Mutations in a minibinder directed at AmmeMemoRadiSam system protein A

Target, a bacterial AmmeMemoRadiSam system protein A or one domain of it: MDLTAADKAILLTIARSAVESAVTDTTLQDLDTRFDYSPSLKMRAGAFVTLEKHHRLRGCVGLIEGERELYWTVNEAAISAALYDSRFNPVERDEIKDLFIEISVLSPLETIKNPDEVVVGKHGLLIISGRHHGLLLPQVAVEHRWDRKTFLEQTCVKAYLPKEAWQWKETAIQVFTANVFDESILKN

Starting binder, 93 residues: QDEDEREFEELIQEFADLIEDMPPEEREEYSRLLRNMERFKERYLRRRRSASREVRRVLMRHLIRNIEEAMQFSDADVQDALRRFLRFLRRQQ

In silico complex, binder last:
């Protein structure tokens, strides 16, 4: 998915407004009419919103699948990152000025047949077997310095499967990439 | 409203009791869910004056997704408790 600088600016504005509205408990604007959305912003896509404070993680929540338009997905993820990342207390009003927002837009998921196609540092993984599914973002493998096999194994563990489940014939392995941008792209 | 809060509090307590005896490593995922259930109760059930219905709906959708995910790794007793949460939350929509 190709996003213009204008598209990215709109998404960052949506995310910041959503965090502010959620934290201050104010009414959200009608998102569907707030901007003149490009075709890319109206496509269904998964996205994650990451909040940082003083260069440290403050919250990160996302949606893997494109239930609705990308602009809607970013709004959902932003609210949840601020209030519903259980690793952290909800964001408070006095923290808003210190937040720095990053967005990761997920490519469509692609099923692969050969696990050797997984590229650590490029791909995220979704593993599905029966009712079980688990997802890890591309950066997770890099942060832990995992090789391909370990990345596959840990994604199985995330899915509550044996670490070897990626080898099973019934297991679907899906890959995706992430287009990552943050508020540093905004002038001033 | 009062009846909804009491019902949800009872569900929270039943769930907390079920996970209390688990080893810490098994319990961590459920504890995260329990924290989000408590946050939903305190912010959006106990206080009638939630300012934004849309924020409430977003958080409720995320809680439902979290519960559905937790059911994937749960045994039958825990699944039954989680289904009662789902029925409650879906009535709130």
């Amino acid at each position: 998915m190709d996003l213009t600088a204008a598209d990215k600016a709109i998404l960052l504005t949506i995310a910041r407004s959503a965090v502010e509205s959620a934290v201050t408990d104010t009414t959200l604007q009608d998102l569907d009419t707030r901007f003149d959305y490009s075709p890319s912003l109206k496509m269904r896509a998964g996205a994650f919103v990451t909040l940082e404070k003083h260069h440290r993680l403050r919250g990160c929540v996302g949606l893997i699948e494109g239930e609705r338009e990308l602009y809607w997905t970013v709004n959902e993820a932003a609210i949840s990152a601020a209030l519903y990342d259980s690793r952290f207390n909800p964001v408070e009003r006095d923290e808003i000025k210190d937040l720095f927002i990053e967005i990761s837009v997920l490519s469509p998921l692609e099923t692969i047949k050969n696990p050797d196609e997984v590229v650590v540092g490029k791909h995220g993984l979704l593993i599905i077997s029966g009712r079980h599914h688990g997802l890890l973002l591309p950066q997770v493998a890099v942060e832990h310095r995992w090789d391909r096999k370990t990345f596959l194994e840990q994604t199985c563990v995330k899915a509550y499967l044996p670490k070897e489940a990626w080898q099973w014939k019934e297991t679907a392995i899906q890959v995706f990439t992430a287009n990552v941008f943050d508020e540093s792209i905004l002038k001033n | 409203q009062d009846e909804d809060e009491r019902e949800f509090e009872e569900l929270i307590q039943e769930f907390a009791d079920l996970i209390e005896d688990m080893p810490p490593e098994e319990r961590e995922e459920y504890s995260r869910l329990l924290r989000n259930m408590e946050r939903f109760k305190e912010r959006y059930l106990r206080r009638r004056r939630s300012a934004s219905r849309e924020v409430r709906r977003v958080l409720m959708r995320h809680l439902i997704r979290n519960i559905e995910e937790a059911m994937q790794f749960s045994d039958a007793d825990v699944q039954d408790a989680l289904r009662r949460f789902l029925r409650f939350l879906r009535r709130q929509q």

The site centred on a target helix carrying Glu76, Ile79, Ser80, Leu83 and Tyr84. Around it lay the loop from Asp85 to Pro90, a patch near Ala22 and Asp25, and strand residues including Val61, Leu63 and His133. The binder met this surface with its second and third helices and the loop between them. All structures and outcomes here were computed, and none was measured experimentally. Each trial was compared with the working design, the best sequence up to that point.

Trial 1, Glu54Thr, ranked lower than the starting design. Glu54, in the binder's third helix, had rested against target Leu28, whereas threonine made no lasting contact, probably because it was too short. The hydrogen bond from binder Gln72 to target His133 also disappeared.

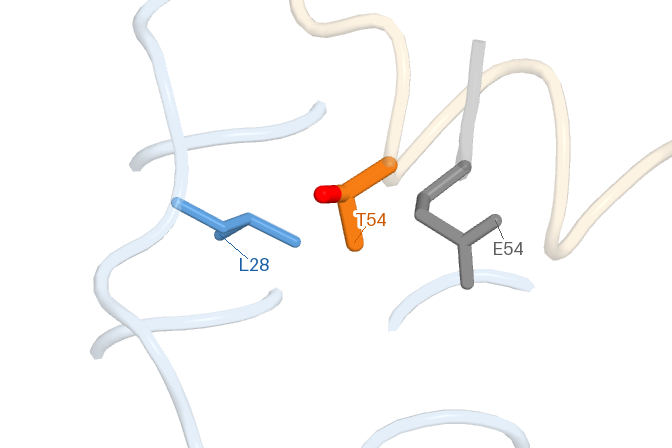
Glu54Thr beside target Leu28, with the old side chain in gray, the new one in orange and target residues in blue. Only one of the repeated predictions is pictured each time, with dashes for its possible hydrogen bonds; the text counts only contacts that most of the models share.

Trial 2 introduced Arg61Tyr, and computed binding went down sharply. Arg61, in the third helix, had formed a salt bridge with target Glu76, which a neutral ring cannot reproduce. The mutant could not be placed reliably on the target, suggesting that this charge pair helped anchor the helix.

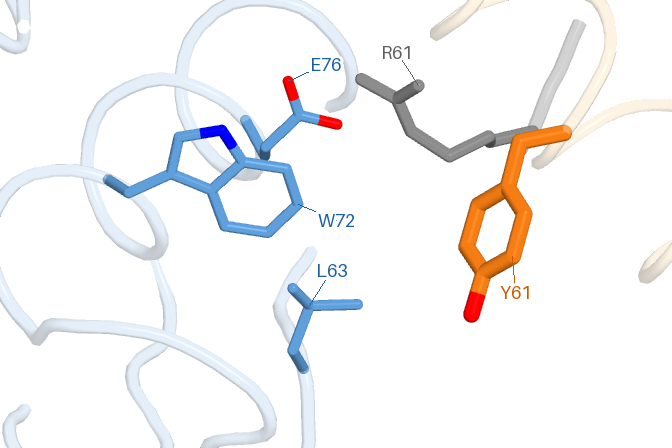
Arg61Tyr with target Leu63, Trp72 and Glu76.

In trial 3, Arg32Gln/His62Phe scored above the starting sequence and became the working design. In the second helix, Gln32 lay against target Ser86 as arginine had. In the third, Phe62 kept the histidine's contacts with target Ser80 and Tyr84 and also reached Val61, plausibly because a larger, nonpolar ring suited that surface. Further along, binder Phe73 moved from target Tyr160 to Arg131, and binder Gln72 let go of Arg131 and His133. Neither mutation was tested alone, so the gain belonged to the pair.

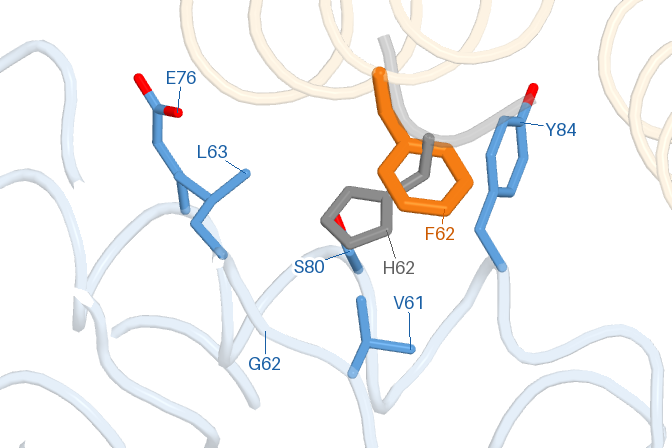
His62Phe among target Val61, Leu63, Glu76, Ser80 and Tyr84.

Arg39Ile, in trial 4, was expected to reduce affinity greatly. From the second helix, Arg39 had hydrogen-bonded to the backbone of target Leu83, Asp85 and Phe88 and leaned on Pro90. Isoleucine, with no side-chain donor, touched only Tyr84. Binder Arg35 and Asn36 also lost their bonds to the target backbone, and new hydrogen bonds from binder Gln32 and Leu59 evidently did not compensate.

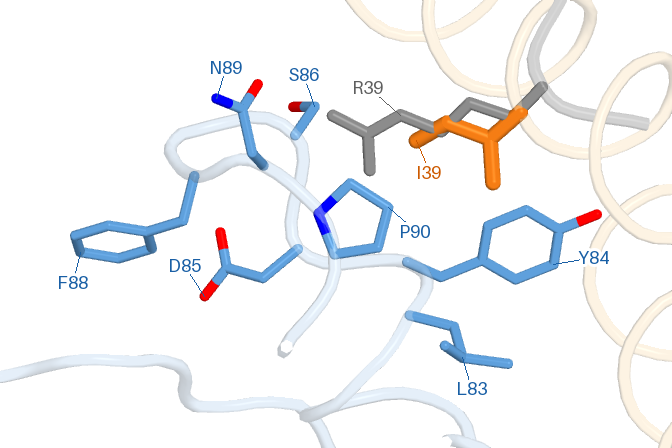
Arg39Ile beside the target segment from Leu83 to Pro90.

The mutations of trial 5, Arg35Gln/Leu59Arg, ranked far lower and left the binding geometry uncertain. Arg35, in the second helix, had bonded to the backbone of target Ser86, while Leu59, in the third, had sat against target Ile79, Leu83 and Tyr84. Either shortening the donor or putting a long cation in that largely nonpolar patch could have been responsible.

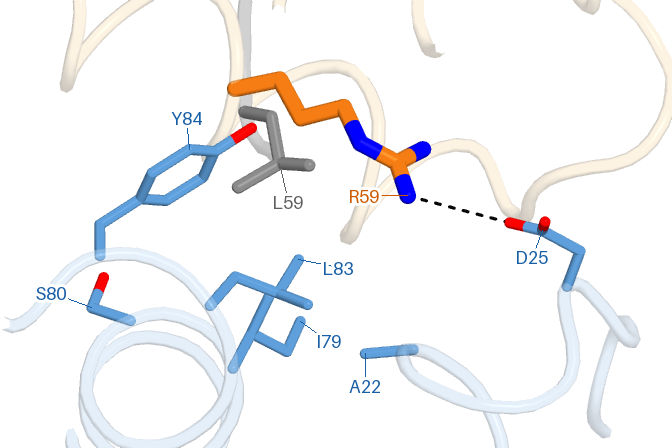
Leu59Arg with target Ala22, Asp25, Ile79, Leu83 and Tyr84.

With Arg57Asp in trial 6, computed binding went up, and the mutation was carried forward. Neither residue at this third-helix position held a persistent contact with the target, so the contacts did not explain the gain. A change in charge balance along an arginine-rich stretch of the binder was one possibility.

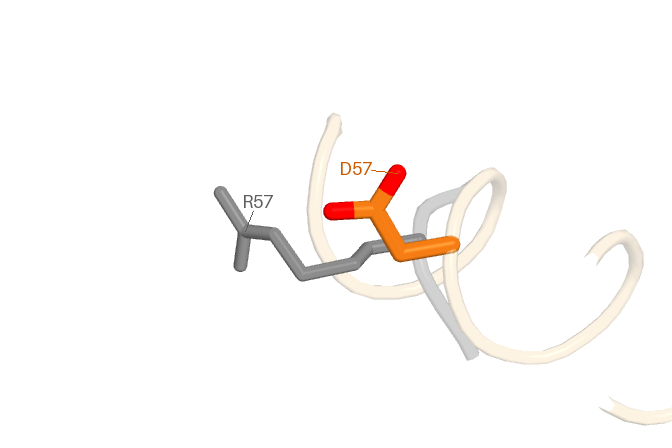
Arg57Asp, with no target residue near enough to be drawn.

Trial 7 combined Leu59Phe/Arg65Tyr and scored far below the working design. Phe59 touched target Tyr84 as leucine had. Tyr65, also in the third helix, stayed against target Leu63 but gave up the arginine's salt bridges to Glu67 and Glu76. Contacts shifted elsewhere too, with binder Asn36 no longer resting on target Tyr84 and binder Val55 leaving Ile79. The lost charge pairs were a plausible cause, although the bulkier Phe59 may have contributed.

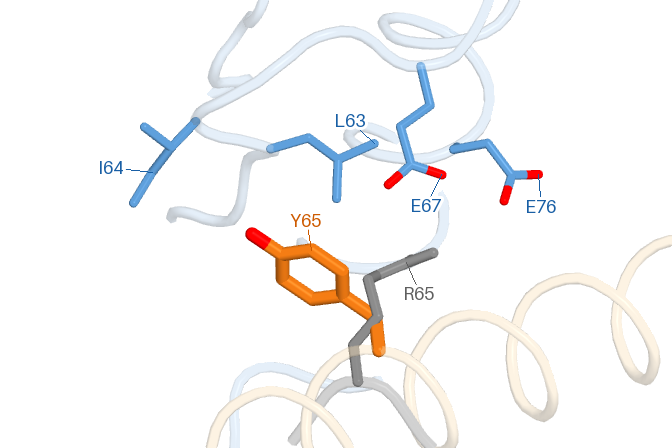
Arg65Tyr with target Leu63, Ile64, Glu67 and Glu76.

Ser52Leu, in trial 8, was expected to hurt binding. In the loop between the second and third helices, Ser52 had touched target Thr26 and made a backbone hydrogen bond to Asp25. Leucine spread across Asp25, Thr26 and Thr27 but lacked that bond. Wider nonpolar contact with these polar residues was apparently a poor exchange.

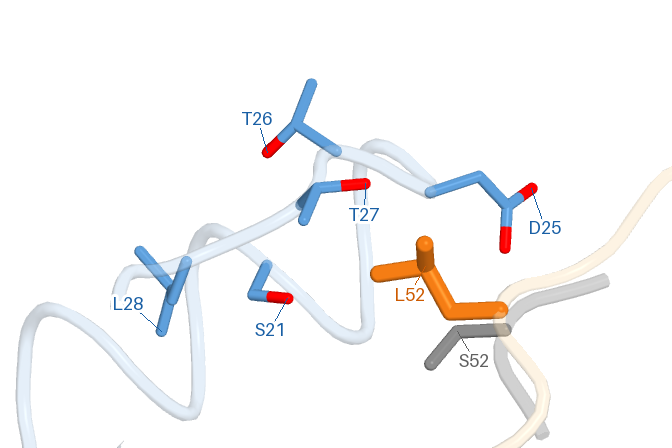
Ser52Leu beside target Asp25, Thr26, Thr27 and Leu28.

For trial 9 the mutation was Leu59Glu, which was expected to enhance affinity and joined the working design. By then leucine touched only target Tyr84. Glutamate lay against both Leu83 and Tyr84 and hydrogen-bonded to the tyrosine, suggesting that its methylene groups supplied packing while its carboxylate added a polar partner. Binder Arg47 also gained a salt bridge to target Asp25 and binder Arg39 reached Asn89, while binder Arg43 lost a bond to the backbone of target Ala22.

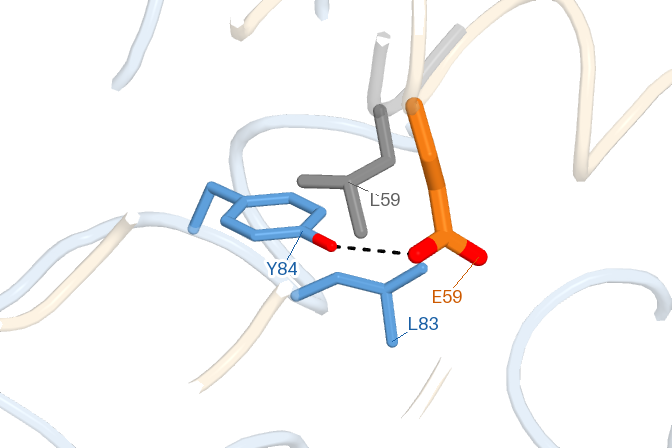
Leu59Glu with target Leu83 and Tyr84.

Trial 10, Phe62Glu, ranked much lower. The phenylalanine had covered target Val61, Ser80 and Tyr84, and no dependable arrangement of the complex was found with glutamate. The mutation probably both removed ring packing and placed a negative charge in a sheltered spot near target Glu76.

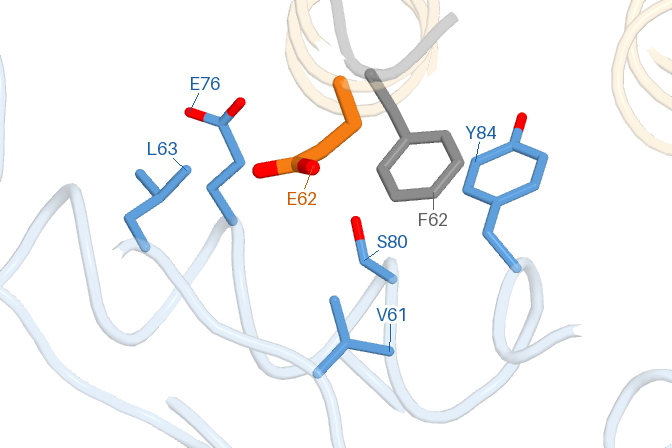
Phe62Glu among target Val61, Leu63, Glu76, Ser80 and Tyr84.

Asn36Leu left computed binding essentially unchanged in trial 11 and was not retained. Asn36, in the second helix, had rested on target Tyr84 and hydrogen-bonded to its backbone. Leucine gave up the bond but touched both Tyr84 and Ser86, so the added packing may have roughly offset the loss.

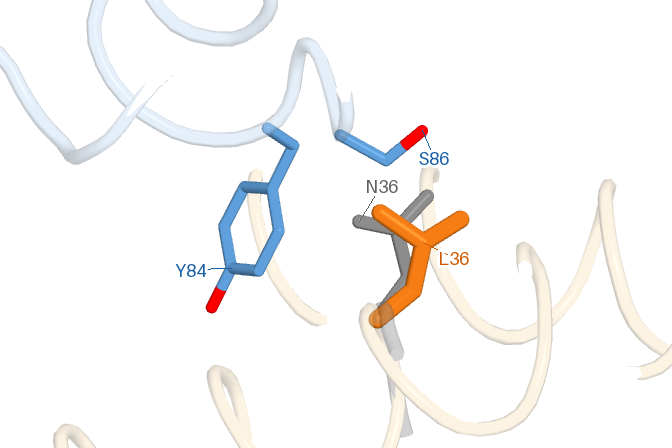
Asn36Leu with target Tyr84 and Ser86.

In trial 12, Arg39Glu was expected to hurt binding severely. Glutamate still touched target Tyr84 and Pro90, but the arginine's contact with Asn89 and its hydrogen bonds to the backbone of Leu83 and Phe88 were gone. So was the salt bridge from binder Arg47 to target Asp25. A carboxylate cannot donate to backbone carbonyls, so this result and that of isoleucine both pointed to a need for hydrogen-bond donors.

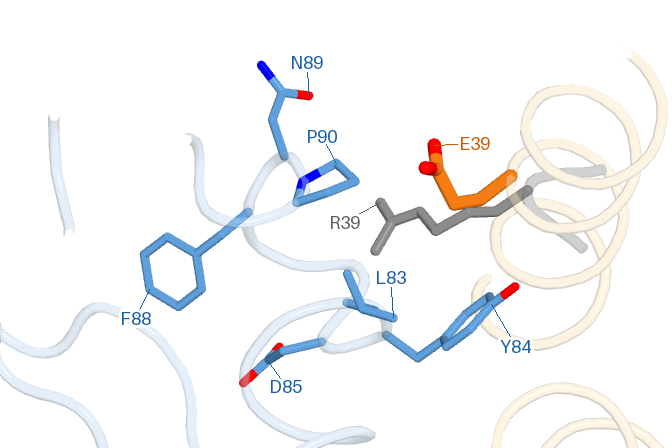
Arg39Glu beside target Leu83, Tyr84, Phe88, Asn89 and Pro90.

Arg65Glu, tested in trial 13, scored below the working design. Arginine had lain across target Leu63 and paired with Glu67 and Glu76. Glutamate held no stable contact and was presumably repelled by those acids, although binder Glu29 gained a hydrogen bond to target His132. The drop was smaller than in trial 7, so the missing salt bridges may not have explained all of that earlier loss.

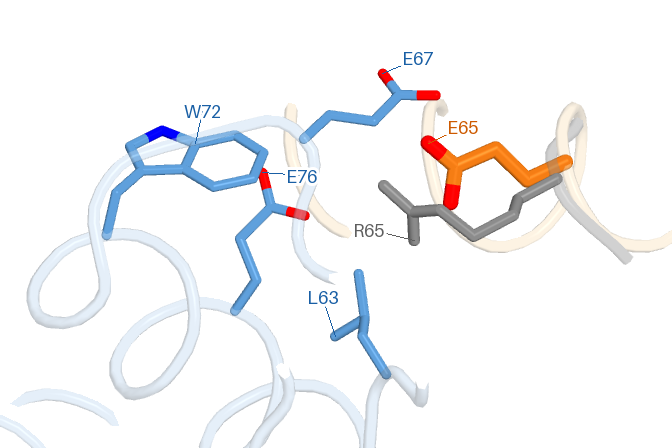
Arg65Glu with target Leu63, Glu67, Trp72 and Glu76.

Trial 14 paired Arg47Phe/Glu69Val, and computed binding went down. Phe47, in the second helix, still touched target Asp25 but could not form the arginine's salt bridge. In the third helix, Glu69 had rested on target His133 and hydrogen-bonded to it, whereas valine only grazed it. Binder Arg43 regained its bond to the backbone of target Ala22. Each mutation removed a polar interaction, and their effects could not be separated.

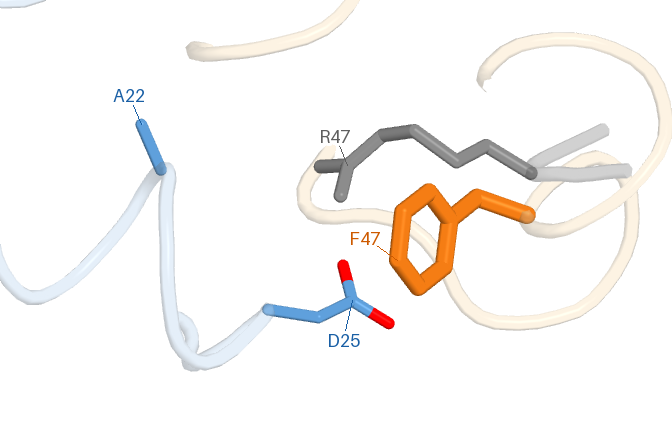
Arg47Phe with target Ala22 and Asp25.

In trial 15, Arg39Glu/Glu69Thr ranked far lower. This time Glu39 kept no regular contact with the target, losing the arginine's whole hold on the segment from Leu83 to Pro90, and Thr69 scarcely reached target His133. The bridge from binder Arg47 to target Asp25 again broke. Arg39Glu alone had already caused a large predicted loss, so the cost of Glu69Thr remained unclear.

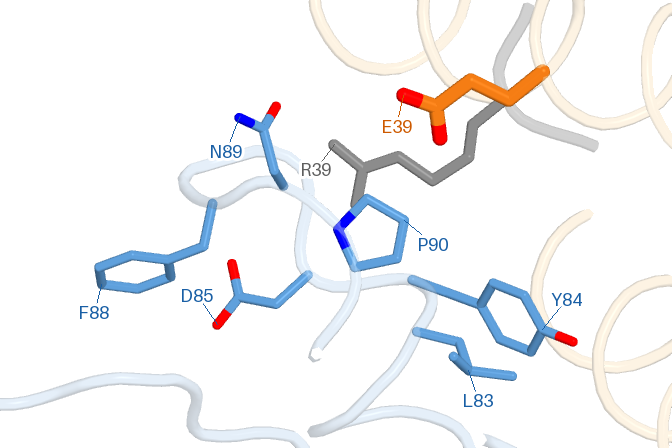
Arg39Glu, from the double mutant, beside target Leu83, Tyr84, Phe88 and Pro90.

The best design overall was that of trial 9, carrying Arg32Gln/Arg57Asp/Leu59Glu/His62Phe. It ranked far higher than the starting design, and its interface was predicted with confidence.

Final sequence: QDEDEREFEELIQEFADLIEDMPPEEREEYSQLLRNMERFKERYLRRRRSASREVRDVEMRFLIRNIEEAMQFSDADVQDALRRFLRFLRRQQ

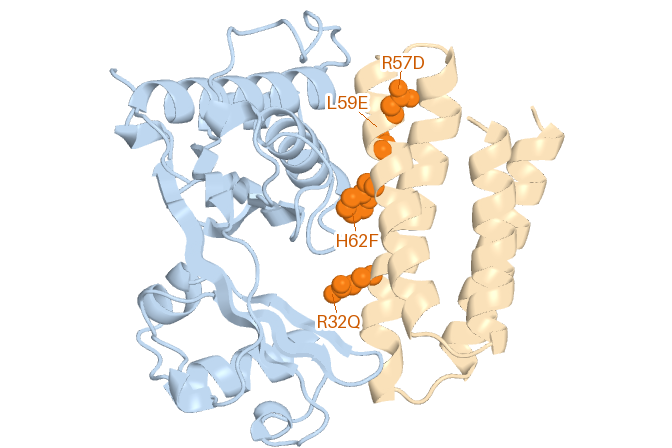
The final complex, with the target in pale blue, the binder in pale orange and side chains differing from the start as orange spheres.

Overall, the predictions favored a binder that surrounded target Tyr84 and met the neighbouring acids with positive charge. On the second helix, they favored arginine at position 39, donating hydrogen bonds to the target backbone, while position 36 accepted asparagine or leucine. On the third, they favored an aromatic ring at 62 over target Val61, Ser80 and Tyr84, glutamate at 59 bonding to Tyr84, and arginines at 61 and 65 facing target Glu76 and, for the latter, Glu67. Aspartate was preferred to arginine at 57, away from the interface.

Binder Val55 and Val58 supplied nonpolar packing against target Ile79 but were never varied. The polar contacts of binder Arg47 with target Asp25 and binder Glu69 with target His133 appeared worth keeping, though neither position was changed alone. The predictions disfavored isoleucine or glutamate at binder position 39, tyrosine at 61, glutamate at 62 or 65, threonine at 54 and leucine at 52. In particular, trading a salt bridge or hydrogen bond for a bulky nonpolar side chain was generally not expected to help.